Fitting a nanobody to a bacterial virulence factor domain

The site on this bacterial virulence factor domain-containing protein posed a problem of mixed chemistry. The target's Y70, L71, W74 and L25 offered greasy surface, but alongside them lay the acids E46, D56 and D68 and the amides Q33 and Q52. A binder had to cover the greasy parts while giving the polar groups partners to replace the water it displaced.

The target sequence: MLYDRASCNHLNSRDTDLMAEYQILSWHEIPAQIRVKDDEGRVQFELSPRFQEKIDEEAMKRGLAGSDEYLEGWKWGKKVQREGSAKEVAEALRQELEAAFEQ

The starting binder, a 125-residue nanobody: DVQLVESGGGSVQAGGSLRLSCAASGKTSSIKTVGWFRQAPGKEREGVAAGRISGTFTYYADSVKGRFTVSLDNAENTVYLQMNSLKPEDTALYYCAAGDSSYIGQIFLDGSNYWGQGTQVTVSS

Modelled complex:
Amino acid sequence: MLYDRASCNHLNSRDTDLMAEYQILSWHEIPAQIRVKDDEGRVQFELSPRFQEKIDEEAMKRGLAGSDEYLEGWKWGKKVQREGSAKEVAEALRQELEAAFEQ
Amino acid sequence: DVQLVESGGGSVQAGGSLRLSCAASGKTSSIKTVGWFRQAPGKEREGVAAGRISGTFTYYADSVKGRFTVSLDNAENTVYLQMNSLKPEDTALYYCAAGDSSYIGQIFLDGSNYWGQGTQVTVSS
């Protein structure tokens, strides 16, 4: 993971000047991987293995495992802007998505 | 830092067989998924087969299922594609791809994968 951050100053405070853009790779509604970038760097990571296990289970239950229809379920989501550095947004997203898995 | 070299392409009559190889070198310990893709003239590149290095989940395109088989030789860092019962519509430039993600779906959508230069397969009727 490579991340490089420049300092902001005065009117360029973090609250208004640091925005990150993220996308979530999902199979249908089940997230799997996140990528986040800001002006200074990029962060990309996989969610915990239980997400992969759930995707496999759902694909099998729907009869899609090993088929073209299974592949059609994989998509990078829309680009979303979120306040914070790439590192901060990535960690927040990780926590939110891991916690939501139990719901 | 990962290099992939395909080989084994060639010309064959319909009904014949070919075995493609994809040798990986460099920092191969990061590879978790591998796949085979193909591109016919004037068409978009399409996925043919993919799987995890672990071998626990393998995808085959419907058009090749039952005819093509992916296998691995971890000792030689090589992925194979056994192609049987070849048809003229299998004619294409075949590419090997490798990714550092456990999710085989990412290999089809993300441009950050490693790619070989391709090997030509031509199937005549």
């Amino acid at each position: 993971m490579l991340y490089d951050r420049a300092s902001c100053n005065h009117l360029n405070s973090r609250d208004t000047d640091l925005m990150a853009e993220y996308q979530i790779l999902s199979w249908h509604e089940i997230p799997a991987q996140i990528r986040v970038k800001d002006d200074e760097g990029r962060v990309q990571f996989e969610l915990s293995p239980r997400f992969q296990e759930k995707i496999d289970e759902e694909a099998m239950k729907r009869g899609l495992a090993g088929s073209d229809e299974y592949l059609e379920g994989w998509k990078w989501g829309k680009k979303v802007q979120r306040e914070g550095s790439a590192k901060e947004v990535a960690e927040a997203l990780r926590q939110e998505l891991e916690a939501a898995f139990e719901q | 830092d990962v290099q992939l070299v395909e080989s084994g392409g060639g010309s064959v009559q319909a009904g014949g067989s070919l075995r493609l190889s994809c040798a990986a070198s460099g920092k191969t310990s990061s590879i978790k998924t591998v796949g085979w893709f193909r591109q016919a003239p004037g068409k978009e590149r399409e996925g043919v087969a993919a799987g995890r290095i672990s071998g626990t989940f393998t995808y085959y395109a419907d058009s090749v299922k039952g005819r093509f088989t992916v296998s691995l030789d971890n000792a030689e860092n090589t992925v194979y594609l056994q192609m049987n019962s070849l048809k003229p519509e299998d004619t294409a430039l075949y590419y090997c791809a490798a990714g550092d993600s456990s999710y085989i779906g990412q290999i089809f959508l993300d441009g950050s994968n490693y790619w070989g230069q391709g090997t030509q397969v031509t199937v005549s009727s």

Residues are numbered sequentially along each chain, without an antibody numbering scheme. Every structure and binding effect described here was computed, not measured.

At the start, the binder's CDR2 loop set R52 against the target's Q52 and D56, and Y59 against the stretch from G66 to L71. Its CDR3 loop reached the target's Q33, E46 and the greasy patch. A script chose the substitutions, and each round was built on and compared with the current lead, initially this starting design.

Round 1 made G105V and S112D, both in CDR3, and the binder's predicted hold on the target was stronger. Glycine at 105 had only grazed the target's W74, whereas valine packed against its ring. Position 112 had no lasting contact before or after. Elsewhere, the binder's F57 gained packing on the target's D56 and A59. Covering the tryptophan was a plausible source of the gain, although the substitutions were not tested separately. Both were carried forward.

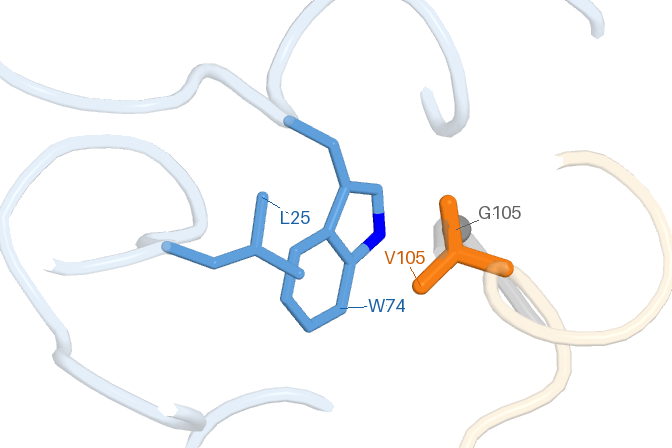
G105V beside the target's L25 and W74, with the old side chain in gray, the new one in orange and target residues in blue. Here and below, any dashes link polar atoms that lie close in one sampled model; a bond that most other predictions lack is treated as absent in the text.

Round 2 paired F57L in CDR2 with V105F, and the change seemed to hurt predicted binding badly. In the lead, F57 lay across the target's D56, A59, M60, A65 and Y70, while V105 rested on W74. The variant could not be placed reliably on the target, leaving no new contacts to read. Leucine may have covered too little, or phenylalanine may have crowded the tryptophan. The lead stood.

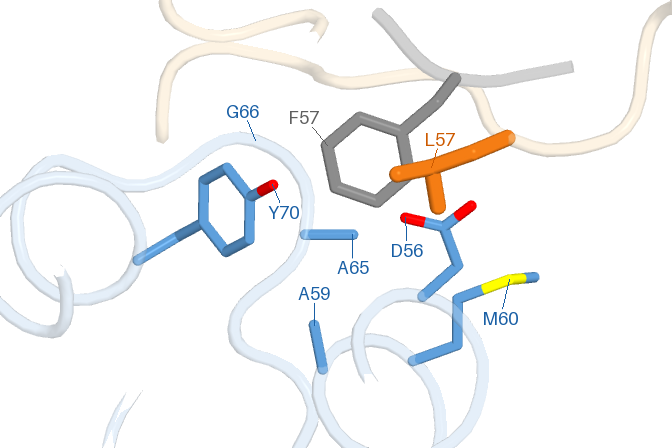
F57L with the target's D56, A59, M60, A65, G66 and Y70.

Round 3 tried Y59M and Y103F, and the computed verdict was sharply reduced binding. The binder's Y59 had packed on the target's S67 and L71 and hydrogen-bonded to D68. In CDR3, Y103 had touched the target's A32, E46, Q52 and W74 and hydrogen-bonded to the backbone of Q52. Both substitutions removed a hydroxyl, but with no trustworthy model of the complex, the blame could not be divided. Neither was kept.

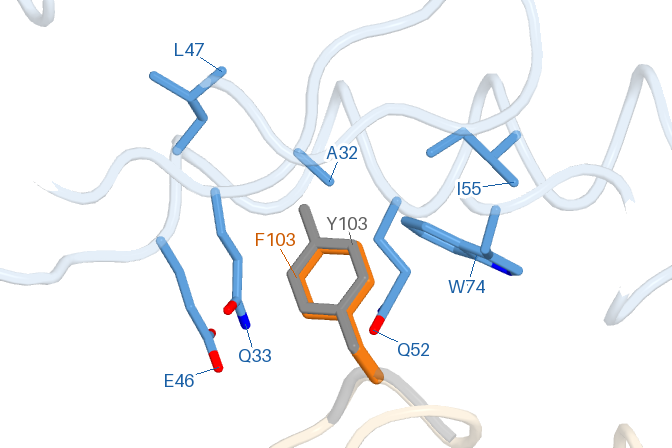
Y103F, laid onto the earlier design's pose, with target residues including A32, E46, Q52 and W74.

Given T33A in CDR1 and V105A, the round 4 variant was expected to fall short of the current lead. Its position on the target was uncertain. The binder's T33 had made no steady contact, so the simplest inference was that alanine at 105 was too short to cover the target's W74, though an effect of position 33 on loop shape remained possible. The pair was dropped.

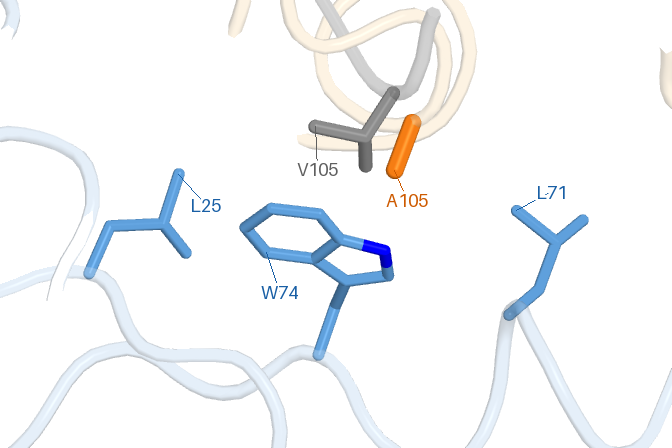
V105A near the target's L25, L71 and W74.

Round 5 combined F57M with Y103V, and predicted affinity was similar to the lead's. Methionine kept most of the phenylalanine's packing, on the target's D56, M60, A65 and Y70. Valine still touched the target's A32, E46 and W74 but let go of Q52, which gained a hydrogen bond from the backbone of the binder's I104. Neither ring was indispensable in this combination, which cast some suspicion on Y59M in round 3. The lead was unchanged.

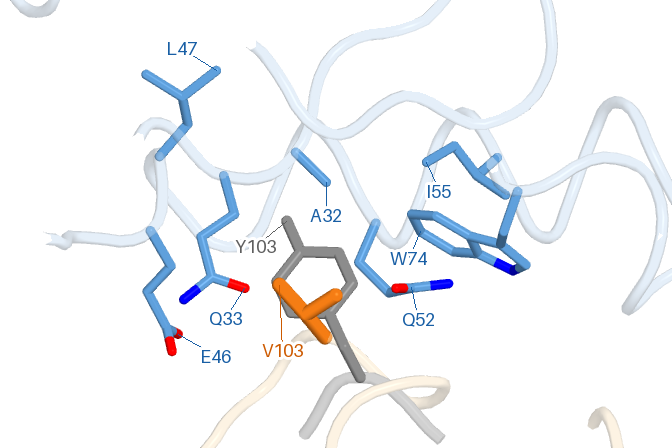
Y103V among target residues including A32, Q33, E46, Q52 and W74.

In round 6, T33S with Q106N was a large predicted gain for binding. Serine at the binder's position 33, like threonine, stayed out of steady contact. In CDR3, the shorter asparagine kept the glutamine's hydrogen bond to the target's Q33 while giving up its packing there. The binder's framework residue Y60 also gained a backbone-to-backbone hydrogen bond with the target's G66. The nanobody may have seated better overall, but these modest shifts did not fully explain the gain or assign it to either substitution. The variant became the current lead.

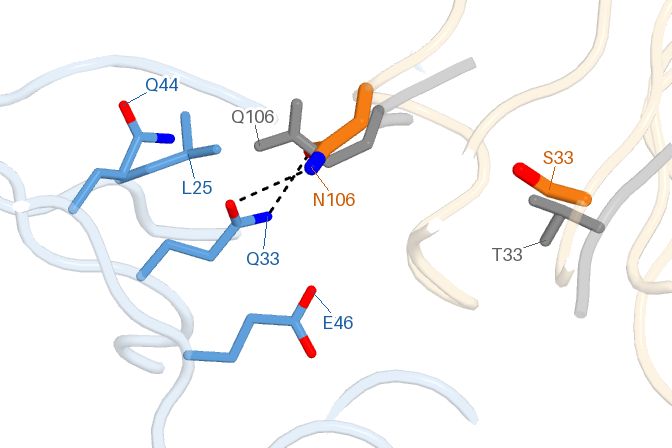
Q106N and T33S, with the target's L25, Q33, Q44 and E46.

Round 7 introduced R52F in CDR2 and F108Y in CDR3, and the modelled hold on the target was far weaker. The binder's R52 had formed a salt bridge with the target's D56 and both packed on and hydrogen-bonded to Q52. Phenylalanine could supply neither the charge nor the hydrogen bond. Tyrosine at 108, meanwhile, added a hydroxyl to a ring that had rested on the target's L71. No dependable pose emerged to distinguish these possible costs, and both substitutions were discarded.

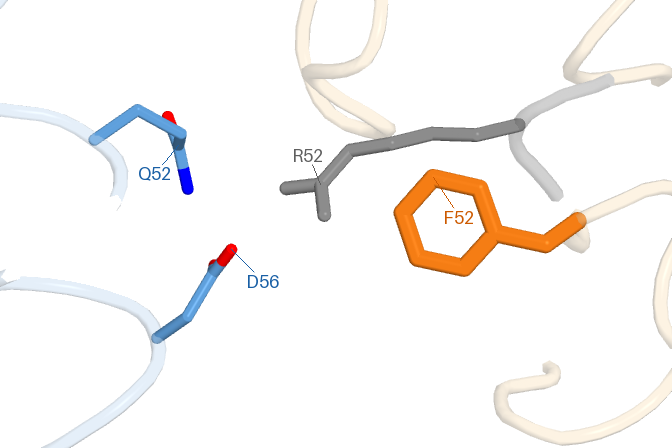
R52F beside the target's Q52 and D56.

Round 8 made I107L alone, and the change seemed to help predicted binding. Neither side chain at this CDR3 position touched the target steadily, so contacts offered no explanation. Moving the branch point away from the backbone may have let the loop adopt its bound shape more easily. Leucine was carried into the new lead.

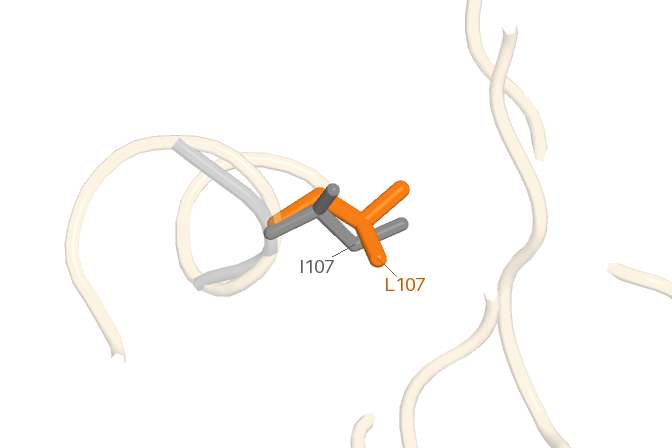
I107L, with no target residue close enough to be drawn.

For R52Y in round 9, the computed verdict was greatly reduced binding. Tyrosine preserved the packing and hydrogen bond on the target's Q52, but the salt bridge to D56 disappeared, as did a backbone hydrogen bond from the binder's Y103 to Q52. New bonds between the binder's S102 and the target's E46 did not compensate. This single substitution suggested that the acid needed a positive partner, and the lead kept its arginine.

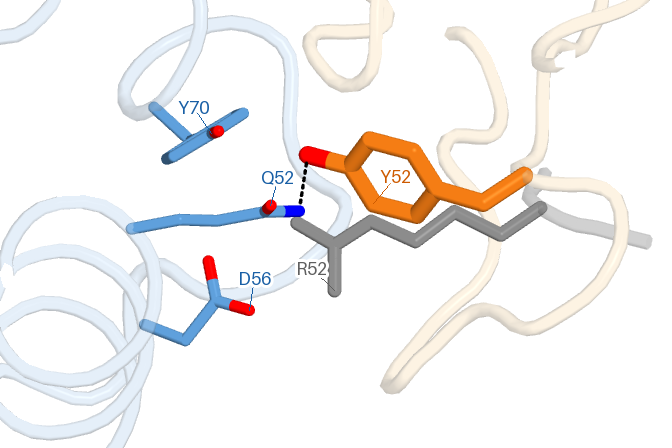
R52Y with the target's Q52, D56 and Y70.

Given S102Q in CDR3, the round 10 variant was expected to bind less well than the current lead. Serine had hydrogen-bonded to the target's Q52, which the longer glutamine merely brushed. The binder's Y103 also lost its backbone bond to Q52, and L109 lost its packing on the target's L25, hinting at a disturbance further along the loop. Serine stayed.

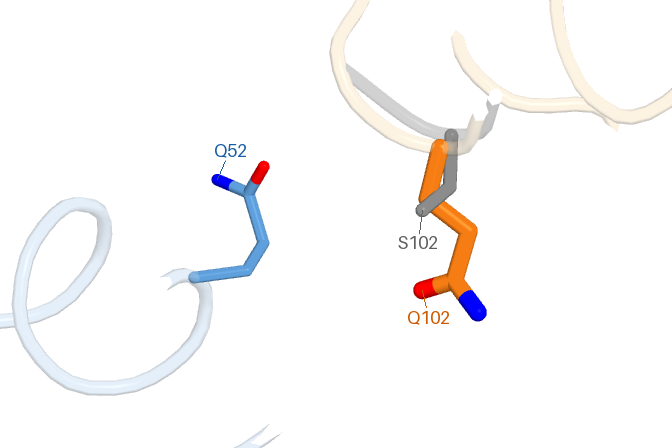
S102Q beside the target's Q52.

With R52K in round 11, predicted affinity was far lower. Lysine kept the salt bridge to the target's D56 but lost the packing and hydrogen bond on Q52, and the backbone bond from the binder's Y103 went again. Tyrosine had served only the amide, and lysine served only the acid. The likely lesson was that arginine's broad, charged guanidinium group could engage both at once, and it remained in the lead.

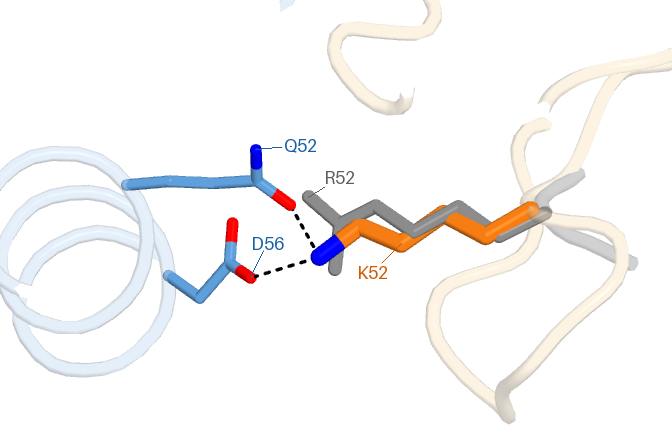
R52K with the target's Q52 and D56.

Round 12, Y59L with V105I, was a large predicted loss for binding. Isoleucine still packed on the target's W74. Leucine touched the target's G66, Y70 and L71 but gave up the tyrosine's packing on S67 and D68 and its hydrogen bond to D68. The backbone bond from the binder's Y60 to the target's G66 also vanished. Position 59 looked the likelier cause, in keeping with round 3, though it was never changed alone. The lead stood.

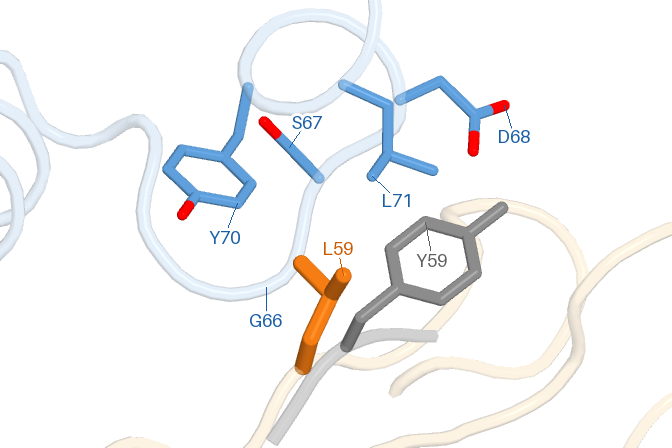
Y59L with the target's G66, S67, D68, Y70 and L71.

In the round 13 variant, carrying N106L and F108L, the binder's predicted hold was weaker. Leucine at 108 still packed on the target's L71. Leucine at 106 traded the hydrogen bond to the target's Q33 for packing on L25, while the binder's L109 lost its own contact with L25 and Y103 slipped off Q33. Exchanging a polar partner for more grease may have been a poor bargain, although the smaller side chain at 108 could also have contributed. Neither was retained.

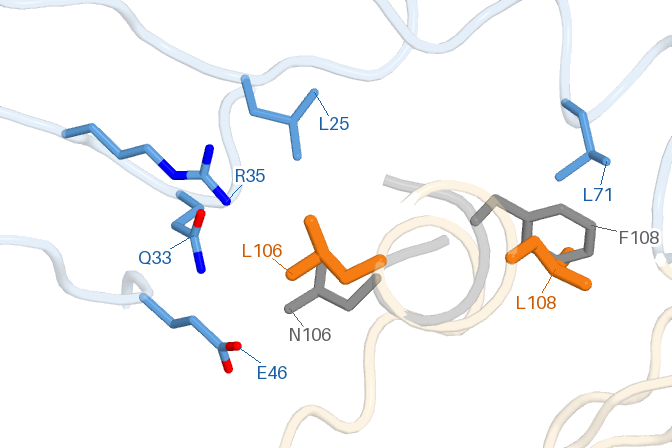
N106L and F108L with the target's L25, Q33, R35, E46 and L71.

Round 14 brought Y103N and I104W, a change that seemed to hurt modelled binding severely. Asparagine kept the contact with the target's W74 and made a backbone hydrogen bond to E46, but lost the tyrosine's hold on A32, Q33 and Q52. Tryptophan extended the isoleucine's packing from the target's Y70 to L71, while the binder's F57 lost Y70. Since valine had been tolerated at 103 in round 5, the missing ring was an incomplete explanation. Asparagine's polarity or tryptophan's bulk may have mattered. The pair was set aside.

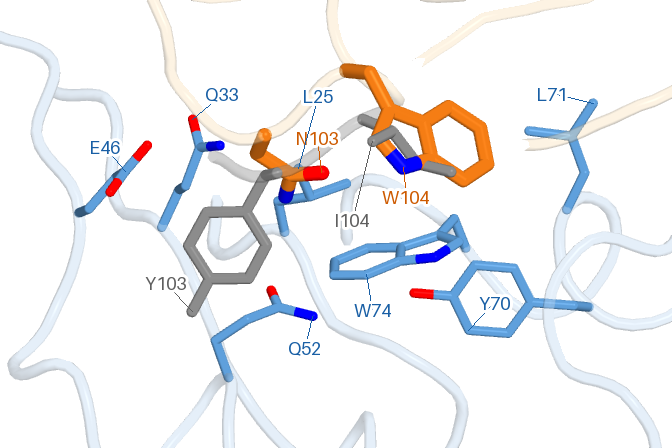
Y103N and I104W with target residues including Q33, E46, Q52, Y70, L71 and W74.

For S102E in round 15, the computed verdict was essentially unchanged binding. Glutamate made no lasting target contact, so the serine's hydrogen bond to the target's Q52 was lost, along with the backbone bond from the binder's Y103. Both bonds had also gone with S102Q, so their loss alone could not explain that earlier decline. Serine remained in the lead.

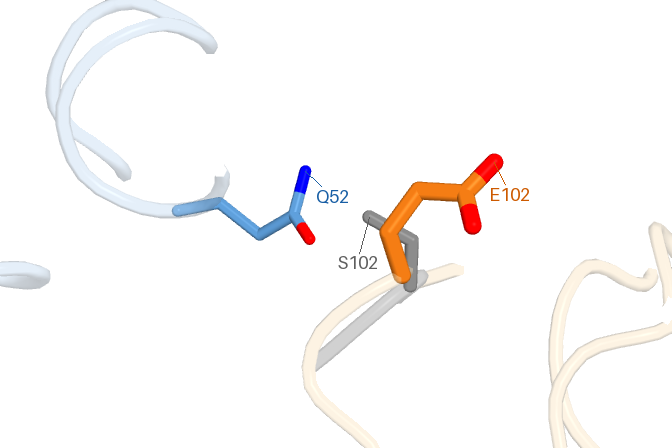
S102E near the target's Q52.

Given F57K and V105W, the round 16 variant was expected to fall far short of the current lead. Lysine put a charge where the binder's F57 had packed on the target's D56, A65 and Y70, and tryptophan put a large double ring where valine had met the target's W74. Poorer packing and crowding were both plausible, but the complex could not be modelled with confidence. Neither substitution was kept.

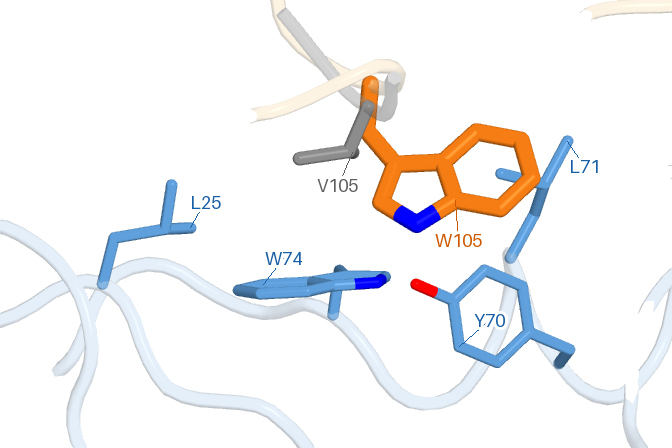
V105W, laid onto the earlier design's pose, with the target's L25, Y70, L71 and W74.

The best design was the lead from round 8, carrying T33S, G105V, Q106N, I107L and S112D. It had a confidently modelled interface and was predicted to bind far better than the start.

Its sequence: DVQLVESGGGSVQAGGSLRLSCAASGKTSSIKSVGWFRQAPGKEREGVAAGRISGTFTYYADSVKGRFTVSLDNAENTVYLQMNSLKPEDTALYYCAAGDSSYIVNLFLDGDNYWGQGTQVTVSS

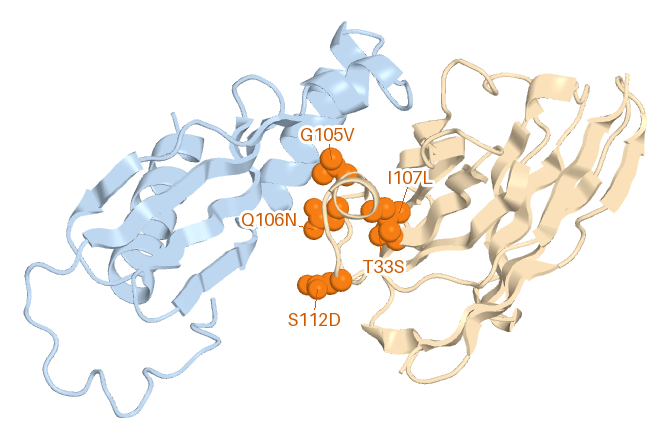
The whole final complex, with the target in pale blue, the binder in pale orange and side chains that differ from the start as orange spheres.

The predictions favored, most clearly, arginine at the binder's position 52 to engage the target's Q52 and D56 together. With less certainty, because the changes came in pairs, they favored tyrosine at 59 to pack along the target's G66 to L71 and bond to D68, a compact valine at 105 against W74, and asparagine at 106 facing Q33. The binder's F57, Y103, I104, F108 and L109 supplied the remaining broad packing, with methionine at 57 and valine at 103 tolerated together. Leucine at 107, and serine at 33 in company with N106, were favored without steady target contact.

The predictions argued against replacing the binder's R52, even with lysine, and against glutamine at 102. Variants with aliphatic side chains at 59, large rings at 104 or 105, or leucines at 106 and 108 also fared worse. What the models favored at this site was moderately sized hydrophobic packing, with the target's acids and amides still given polar partners.